The binder covers a mixed surface on the galactose operon repressor from Serratia: an exposed hydrophobic strand, a neighboring helix with an alanine-rich face, and a polar region lined with arginines and glutamates. The starting design pairs its first strand with the target's strand and lays a helix across the other two areas. Every structure and outcome here is computed, with no measured affinity behind it.

Target sequence: MILHVRCLSDDRLRQLAAEQRSFVLLDRLVPGLEDRCVTFDHVYASQLATQQLIDVGHRRIACISGPAQRASSQQRLQGFLNAMQAANLQPLGCPEGVYDLESGYQCADQLLRAKALPTAIYCCNEEMAMGALLAINERHLRVPQDISLICYDSGERAPFVRPALTSVHFPITEMAQYAARLLIDPLTAPVSFEPTIIQRDSIATPGS

Starting binder: SDDENAAYLLLDPPADEDDEDEDKLAMTNFILKRIDGKLVLFVKIYSKEDDLEILSQTRRTANVFRGFGAEVIFLPSN

A model of the two together, with the target as the first chain:
Amino acid sequence: MILHVRCLSDDRLRQLAAEQRSFVLLDRLVPGLEDRCVTFDHVYASQLATQQLIDVGHRRIACISGPAQRASSQQRLQGFLNAMQAANLQPLGCPEGVYDLESGYQCADQLLRAKALPTAIYCCNEEMAMGALLAINERHLRVPQDISLICYDSGERAPFVRPALTSVHFPITEMAQYAARLLIDPLTAPVSFEPTIIQRDSIATPGS
Amino acid sequence: SDDENAAYLLLDPPADEDDEDEDKLAMTNFILKRIDGKLVLFVKIYSKEDDLEILSQTRRTANVFRGFGAEVIFLPSN
Repeated sequence: MILHVRCLSDDRLRQLAAEQRSFVLLDRLVPGLEDRCVTFDHVYASQLATQQLIDVGHRRIACISGPAQRASSQQRLQGFLNAMQAANLQPLGCPEGVYDLESGYQCADQLLRAKALPTAIYCCNEEMAMGALLAINERHLRVPQDISLICYDSGERAPFVRPALTSVHFPITEMAQYAARLLIDPLTAPVSFEPTIIQRDSIATPGS
Repeated sequence: SDDENAAYLLLDPPADEDDEDEDKLAMTNFILKRIDGKLVLFVKIYSKEDDLEILSQTRRTANVFRGFGAEVIFLPSN
């Protein structure tokens, strides 16, 4: 039976659990249902990505964020802001995209029209990062030599573009495998999926 | 049996969890059933049709179940 709910509230999910319905929550945490949840710390993952830019010396950093009404987008932006704040840096800008190529392009173009250019951009998904790469190239700027670029990655685009993009690994396949095992065989211990950064060719020290 | 009915929720919910605006939904329901000895995964996407983030996550999750031998069936958006 397909559960048709426009918004599956936490209370509705708790009710389904009380009715002994078999389900697992992928990429969502519901208090009281932790043994049914497979999650990933998007805030911390974005902190790590931003910290890598800071660690190699970048100070003029911008973020291309996703749609503000989405929890995942807010978490990815929050991780960026946390790392910037901890370093006593203010972002050059955080233009909002909608997770697609065109919005990534437009957000990057906006940043590149400013007098003070970023030396690095953290882009909150692969599709927007590809759009940003086009905008950077059209202005005859080079990644990573003129602008470093790091993205939030699901692994489908970042290794295949040029330069190959350094990215956060979002382990959705591994999370889905764990979720399938939870449905078939009960697990008693929580499994934490640790964020990792996949090093590729899109980050350099700042040129100035 | 009930143990053959499962739902996964791949969610990117609205920041305001009480917001029922359909244009803000970004989630996928997965329902795994055994039908005539075959493992079948029904997939229902609740998002705008061009939401590439949810589509990518949904496709990769569905491929995991294909690896377990499930036939994957995408249900209509409406």

## Mutant 1: position 65

Methionine goes in place of Phe65, a binder helix residue resting on target Ala180. The substitution is predicted to be strongly unfavorable for binding. No reliable pose emerges, suggesting that a flexible hydrophobic chain cannot stand in for the rigid ring.

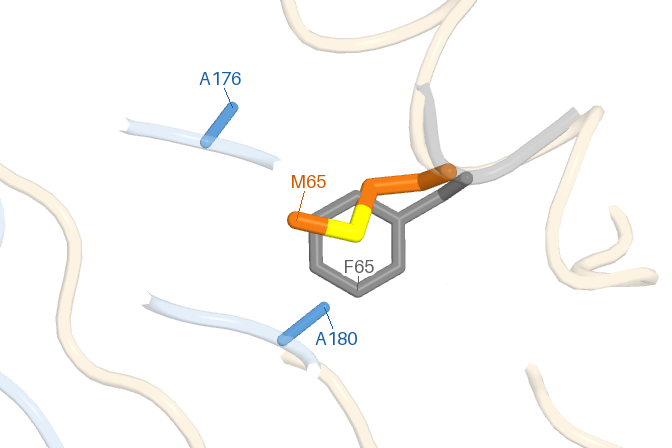
Methionine in place of Phe65, with the old side chain gray, the new one orange, and target Ala176 and Ala180 blue. In every panel, a dashed line is a polar contact in that particular model; only those that persist from model to model count as bonds in the text.

## Mutant 2: position 25

Isoleucine goes in place of Leu25, a loop residue lying against target Arg6. By the model's reckoning, this mutant binds about as well as the current lead, which stays. Ile25 finds no steady partner, but new contacts from binder Pro14 and Met27 to target Cys7 may compensate.

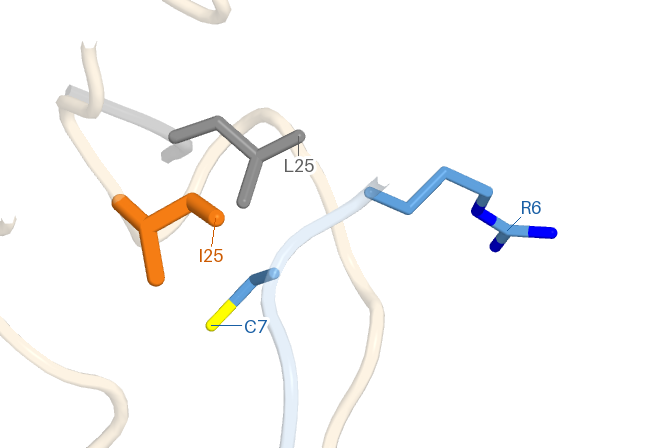
Isoleucine in place of Leu25, with target Arg6 and Cys7.

## Mutant 3: positions 5, 9 and 15

Glutamine goes in place of Asn5, alanine in place of Leu9 and methionine in place of Ala15. Strand residue Leu9 pairs with target Val24 and Leu26 and touches Leu25; in the flanking loops, Asn5 grazes target Ser22 and Ala15 meets target Gln69 and Gln74. Together they make for a worse predicted binder. The complex is unresolved; lost leucine packing is a plausible cause, though not isolated.

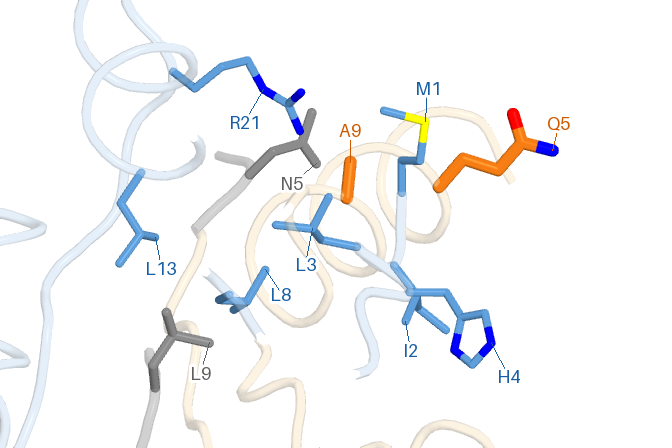
Alanine in place of Leu9 and glutamine in place of Asn5, overlaid on the earlier pose, with target residues including Leu3 and Arg21.

## Mutant 4: position 8

Lysine goes in place of Tyr8, which reaches from the first strand to target Ala179 and Leu183. This is computed to be unfavorable for binding. The binder has no dependable placement, perhaps because a charged chain suits these nonpolar neighbors poorly.

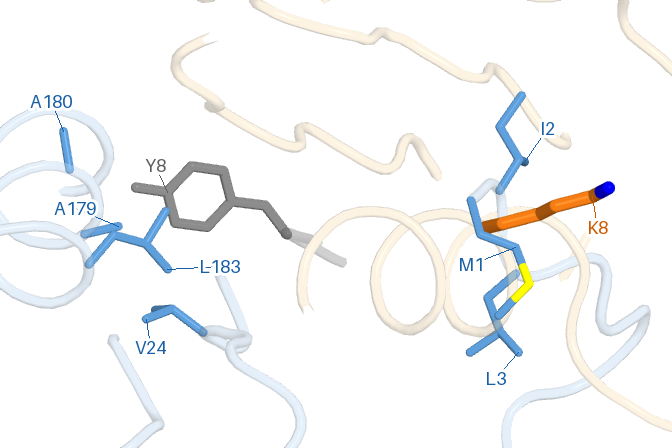
Lysine in place of Tyr8, overlaid on the earlier pose, with target Val24, Ala179 and Leu183.

## Mutant 5: position 65

Glutamate goes in place of Phe65, the helix residue over target Ala180. The model rates this mutant a far weaker binder than the current lead and cannot place it confidently. Burying a charge is probably costly, but methionine also fails here, so the missing ring is the likelier common cause.

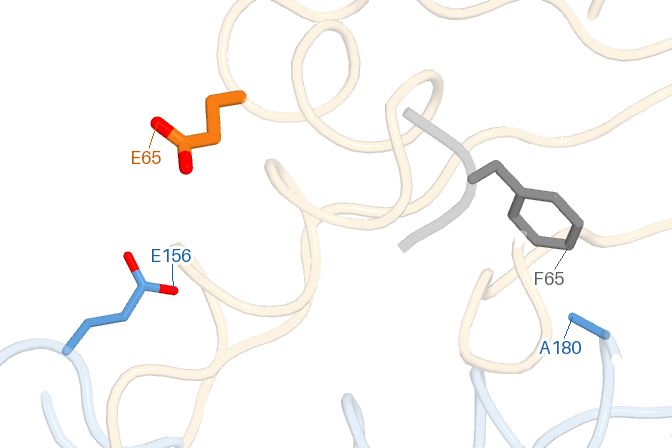
Glutamate in place of Phe65, overlaid on the earlier pose, with target Glu156 and Ala180.

## Mutant 6: positions 11, 12 and 33

In the strands, aspartate goes in place of Leu11, glutamine in place of Asp12 and tyrosine in place of Lys33. Leu11 touches target Arg28, Asp12 bonds to target Arg70 and Ser72, and Lys33 brushes target Met1. The set makes for a far worse modelled binder. No trustworthy pose results; losing leucine packing or the Arg70 salt bridge could be responsible.

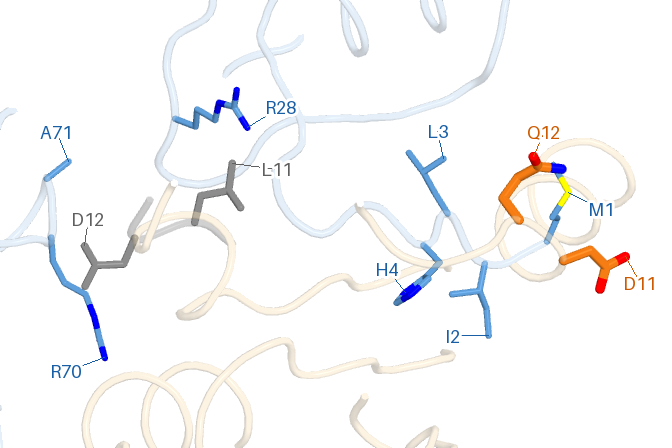
Aspartate in place of Leu11 and glutamine in place of Asp12, overlaid on the earlier pose, with target Arg28, Arg70 and Ala71.

## Mutant 7: position 52

Serine goes in place of Leu52, a helix residue against target Glu127. The substitution is predicted to be favorable for binding, and this mutant becomes the current lead. Ser52 keeps that contact and hydrogen-bonds to the backbone of target Tyr99. A small hydroxyl probably suits this polar spot better than a hydrocarbon.

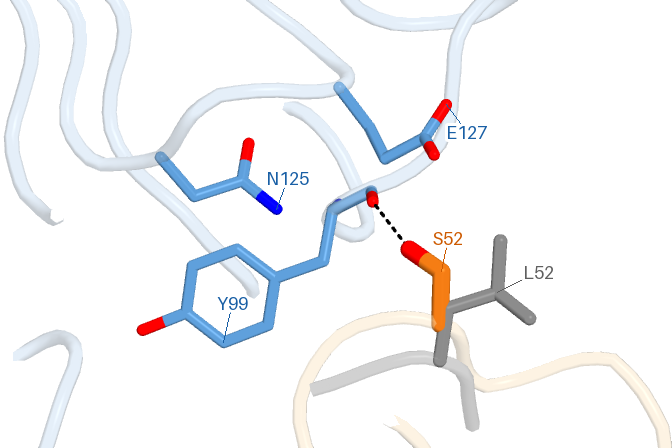
Serine in place of Leu52, with target Tyr99, Asn125 and Glu127.

## Mutant 8: position 29

Leucine goes in place of Asn29, a second-strand residue that skims target Val5. By the model's reckoning, this is a far stronger binder than the current lead, and replaces it. Leu29 only grazes target Leu3, but the binder shifts: its Asp3 gains target Met1 and its Tyr8 pairs with the backbone of target Ser22, while its Asp12 loses hydrogen bonds to target Ser72. The gain may come from this reseating, since leucine's own contact explains little.

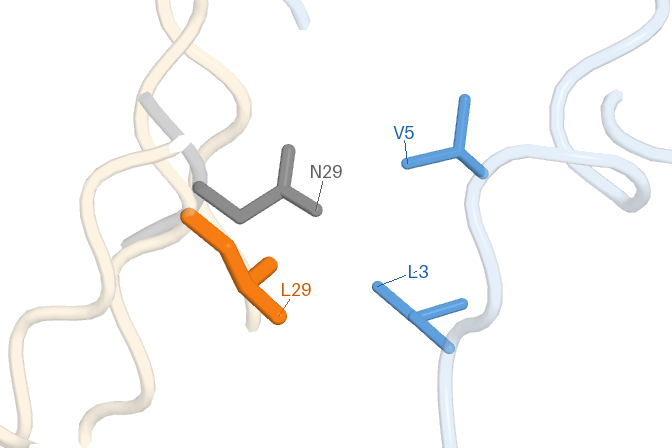
Leucine in place of Asn29, with target Leu3 and Val5.

## Mutant 9: position 12

Glutamate goes in place of Asp12, which now pairs with target Leu26 and forms a salt bridge with target Arg70, close to the target's like-charged Asp27. This makes for a worse predicted binder. Glu12 keeps the same contacts, so the cost may be indirect: binder Tyr8 leaves target Leu3, and hydrogen bonds to target Met1 and Arg28 disappear.

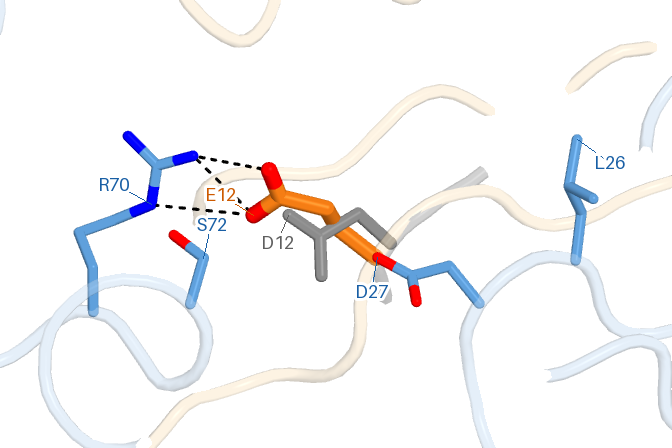
Glutamate in place of Asp12, with target Leu26, Asp27, Arg70 and Ser72.

## Mutant 10: positions 9, 20 and 68

Glutamate goes in place of Leu9, aspartate in place of Glu20 and serine in place of Phe68. Leu9 touches target Val24, loop residue Glu20 target Arg6, and helix residue Phe68 target Ala180 and Arg181. The combination is computed to be strongly unfavorable for binding. The binder moves and none of the new residues holds a contact, plausibly because two hydrophobic anchors vanish together.

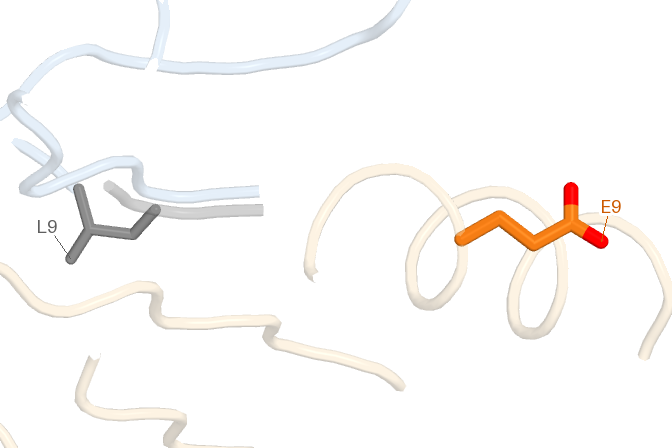
Glutamate in place of Leu9, with the earlier binder overlaid on the mutant's pose.

## Mutant 11: positions 7, 13 and 14

Serine goes in place of Ala7, glutamine in place of Pro13 and serine in place of Pro14. Strand residue Ala7 touches target Leu183, and both loop prolines meet target Arg28. The model rates this mutant a stronger binder than the current lead, and all three substitutions carry forward.

Ser7 adds a hydrogen bond to target Ser22. Gln13 bonds to the target's Asp27 and Ala71 backbone and lies against its Arg70 and Ser72, while Ser14 hardly reaches the target. Binder Asp12 moves its salt bridge from target Arg70 to Arg28, escaping target Asp27. Better polar pairing probably helps, though no single substitution can claim the credit.

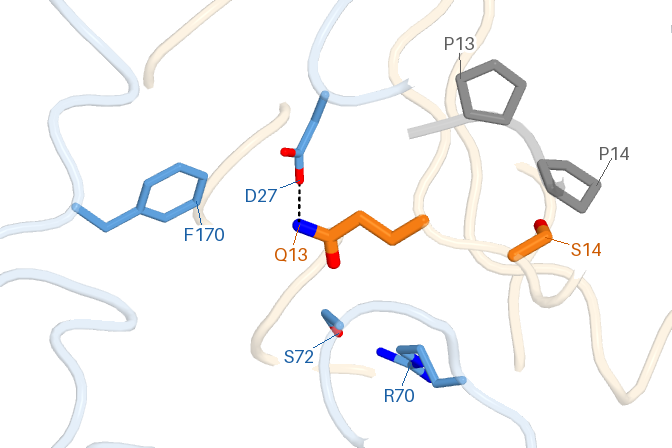
Glutamine in place of Pro13 and serine in place of Pro14, the earlier binder overlaid on the mutant's pose, with target Asp27, Arg70 and Ser72.

## Mutant 12: position 13

Tyrosine goes in place of Gln13, the loop residue bonded to target Asp27 and Ala71. This is expected to make for a worse binder. Tyr13 merely brushes target Arg70 and Ala71, suggesting that the ring cannot fit where the slimmer amide makes its hydrogen bonds.

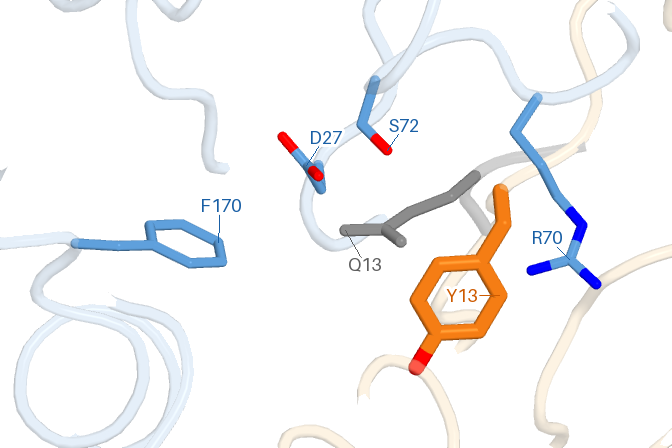
Tyrosine in place of Gln13, with target Asp27, Arg70 and Ser72.

## Mutant 13: positions 10, 12 and 57

Threonine goes in place of Leu10, methionine in place of Asp12 and tyrosine in place of Gln57. Strand residue Leu10 covers target Leu8 and Leu25, Asp12 bonds to target Leu26 and Arg28, and helix residue Gln57 touches target Phe170 and Ile172. The set is predicted to be strongly unfavorable for binding. Thr10 stays paired but loses target Leu8, and Met12 loses its salt bridge and backbone bond. Tyr57 keeps its contacts, so the strand substitutions are the likelier cause.

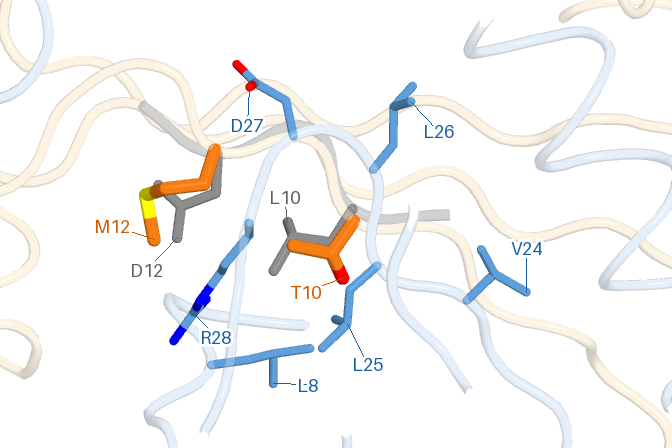
Threonine in place of Leu10 and methionine in place of Asp12, with target Leu8, Leu25, Leu26 and Arg28.

## Mutant 14: positions 22, 27 and 53

Aspartate goes in place of Glu22, isoleucine in place of Met27 and arginine in place of Glu53. Loop residue Glu22 has no regular partner, and strand residue Met27 touches target Val5. From the helix, Glu53 forms a salt bridge with the target's Arg76 and contacts its Tyr99, Asn125 and Ser154. By the model's reckoning, this is a far weaker binder than the current lead. No reliable pose remains; repulsion between binder Arg53 and target Arg76 is a likely reason, though untested alone.

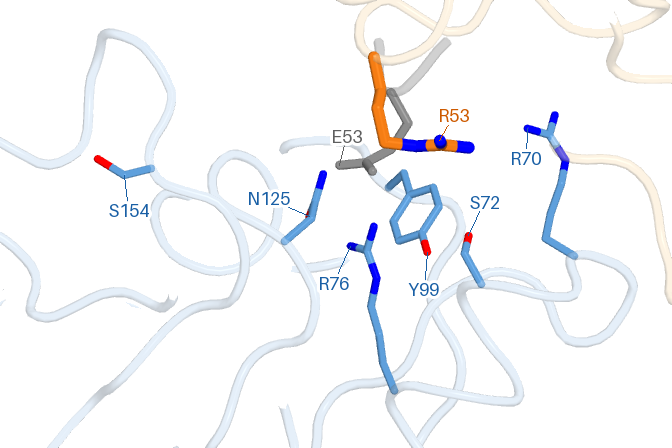
Arginine in place of Glu53, with target Arg76, Tyr99, Asn125 and Ser154.

## Mutant 15: position 68

Leucine goes in place of Phe68, a helix residue on target Ala180. This makes for an essentially unchanged predicted binder, and the current lead stays. Leu68 scarcely reaches that alanine, so the contact may be peripheral, or offset by new salt bridges from binder Arg59 and Arg60 to target Glu156 and Asp153.

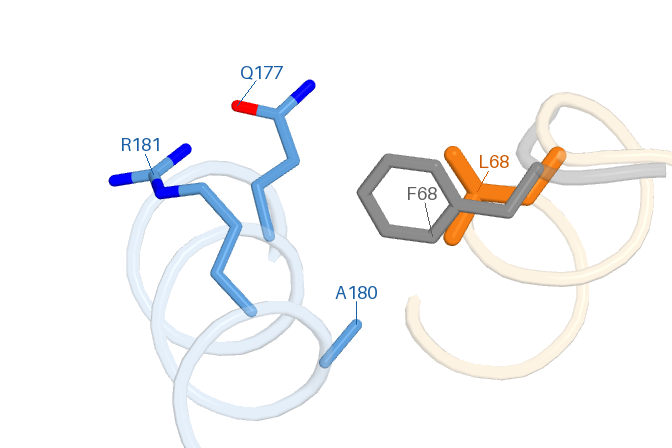
Leucine in place of Phe68, with target Gln177, Ala180 and Arg181.

## Mutant 16: position 8

Histidine goes in place of Tyr8, which now lies against target Leu3 and Phe23 and pairs with target Ser22 and Val24. This is computed to be strongly unfavorable for binding. His8 holds no contact, the pose shifts, and binder Ser7 and Leu9 lose contacts too. As with lysine, a less hydrophobic side chain seems unable to seat the strand.

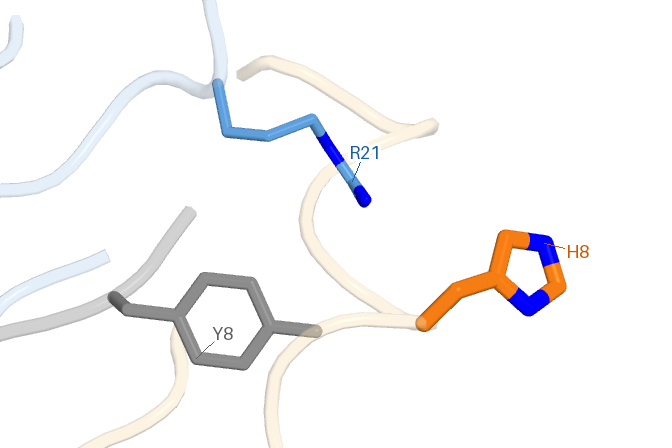
Histidine in place of Tyr8, the earlier binder overlaid on the mutant's pose, with target Arg21.

## The resulting design

The best design is mutant 11, predicted to bind far better than the start. It carries Ser7, Gln13, Ser14, Leu29 and Ser52.

Final binder: SDDENASYLLLDQSADEDDEDEDKLAMTLFILKRIDGKLVLFVKIYSKEDDSEILSQTRRTANVFRGFGAEVIFLPSN

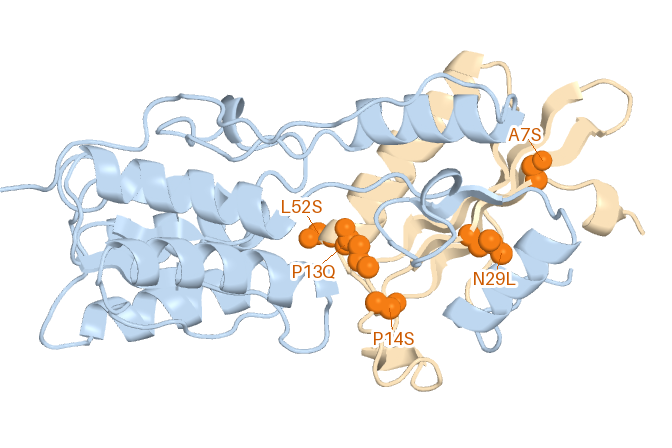
The final complex, target pale blue and binder pale orange, with side chains that differ from the start as orange spheres.

The predictions favor a binder strand paired with target Ser22 through Leu26, with tyrosine at position 8, leucines at 9 to 11, and aspartate rather than glutamate at 12. They prefer glutamine to tyrosine at binder position 13, and strongly prefer leucine to asparagine at 29.

On the binder helix, they favor a small hydrogen-bonding residue at 52, an acid at 53 facing target Arg76, and phenylalanine at 65 over target Ala180, while 68 tolerates leucine. Support for positions 9 to 11 and 53 comes only from combined substitutions. The predictions argue against making the strand's hydrophobic residues small or polar, reversing the charge at 53, or giving up the ring at 65.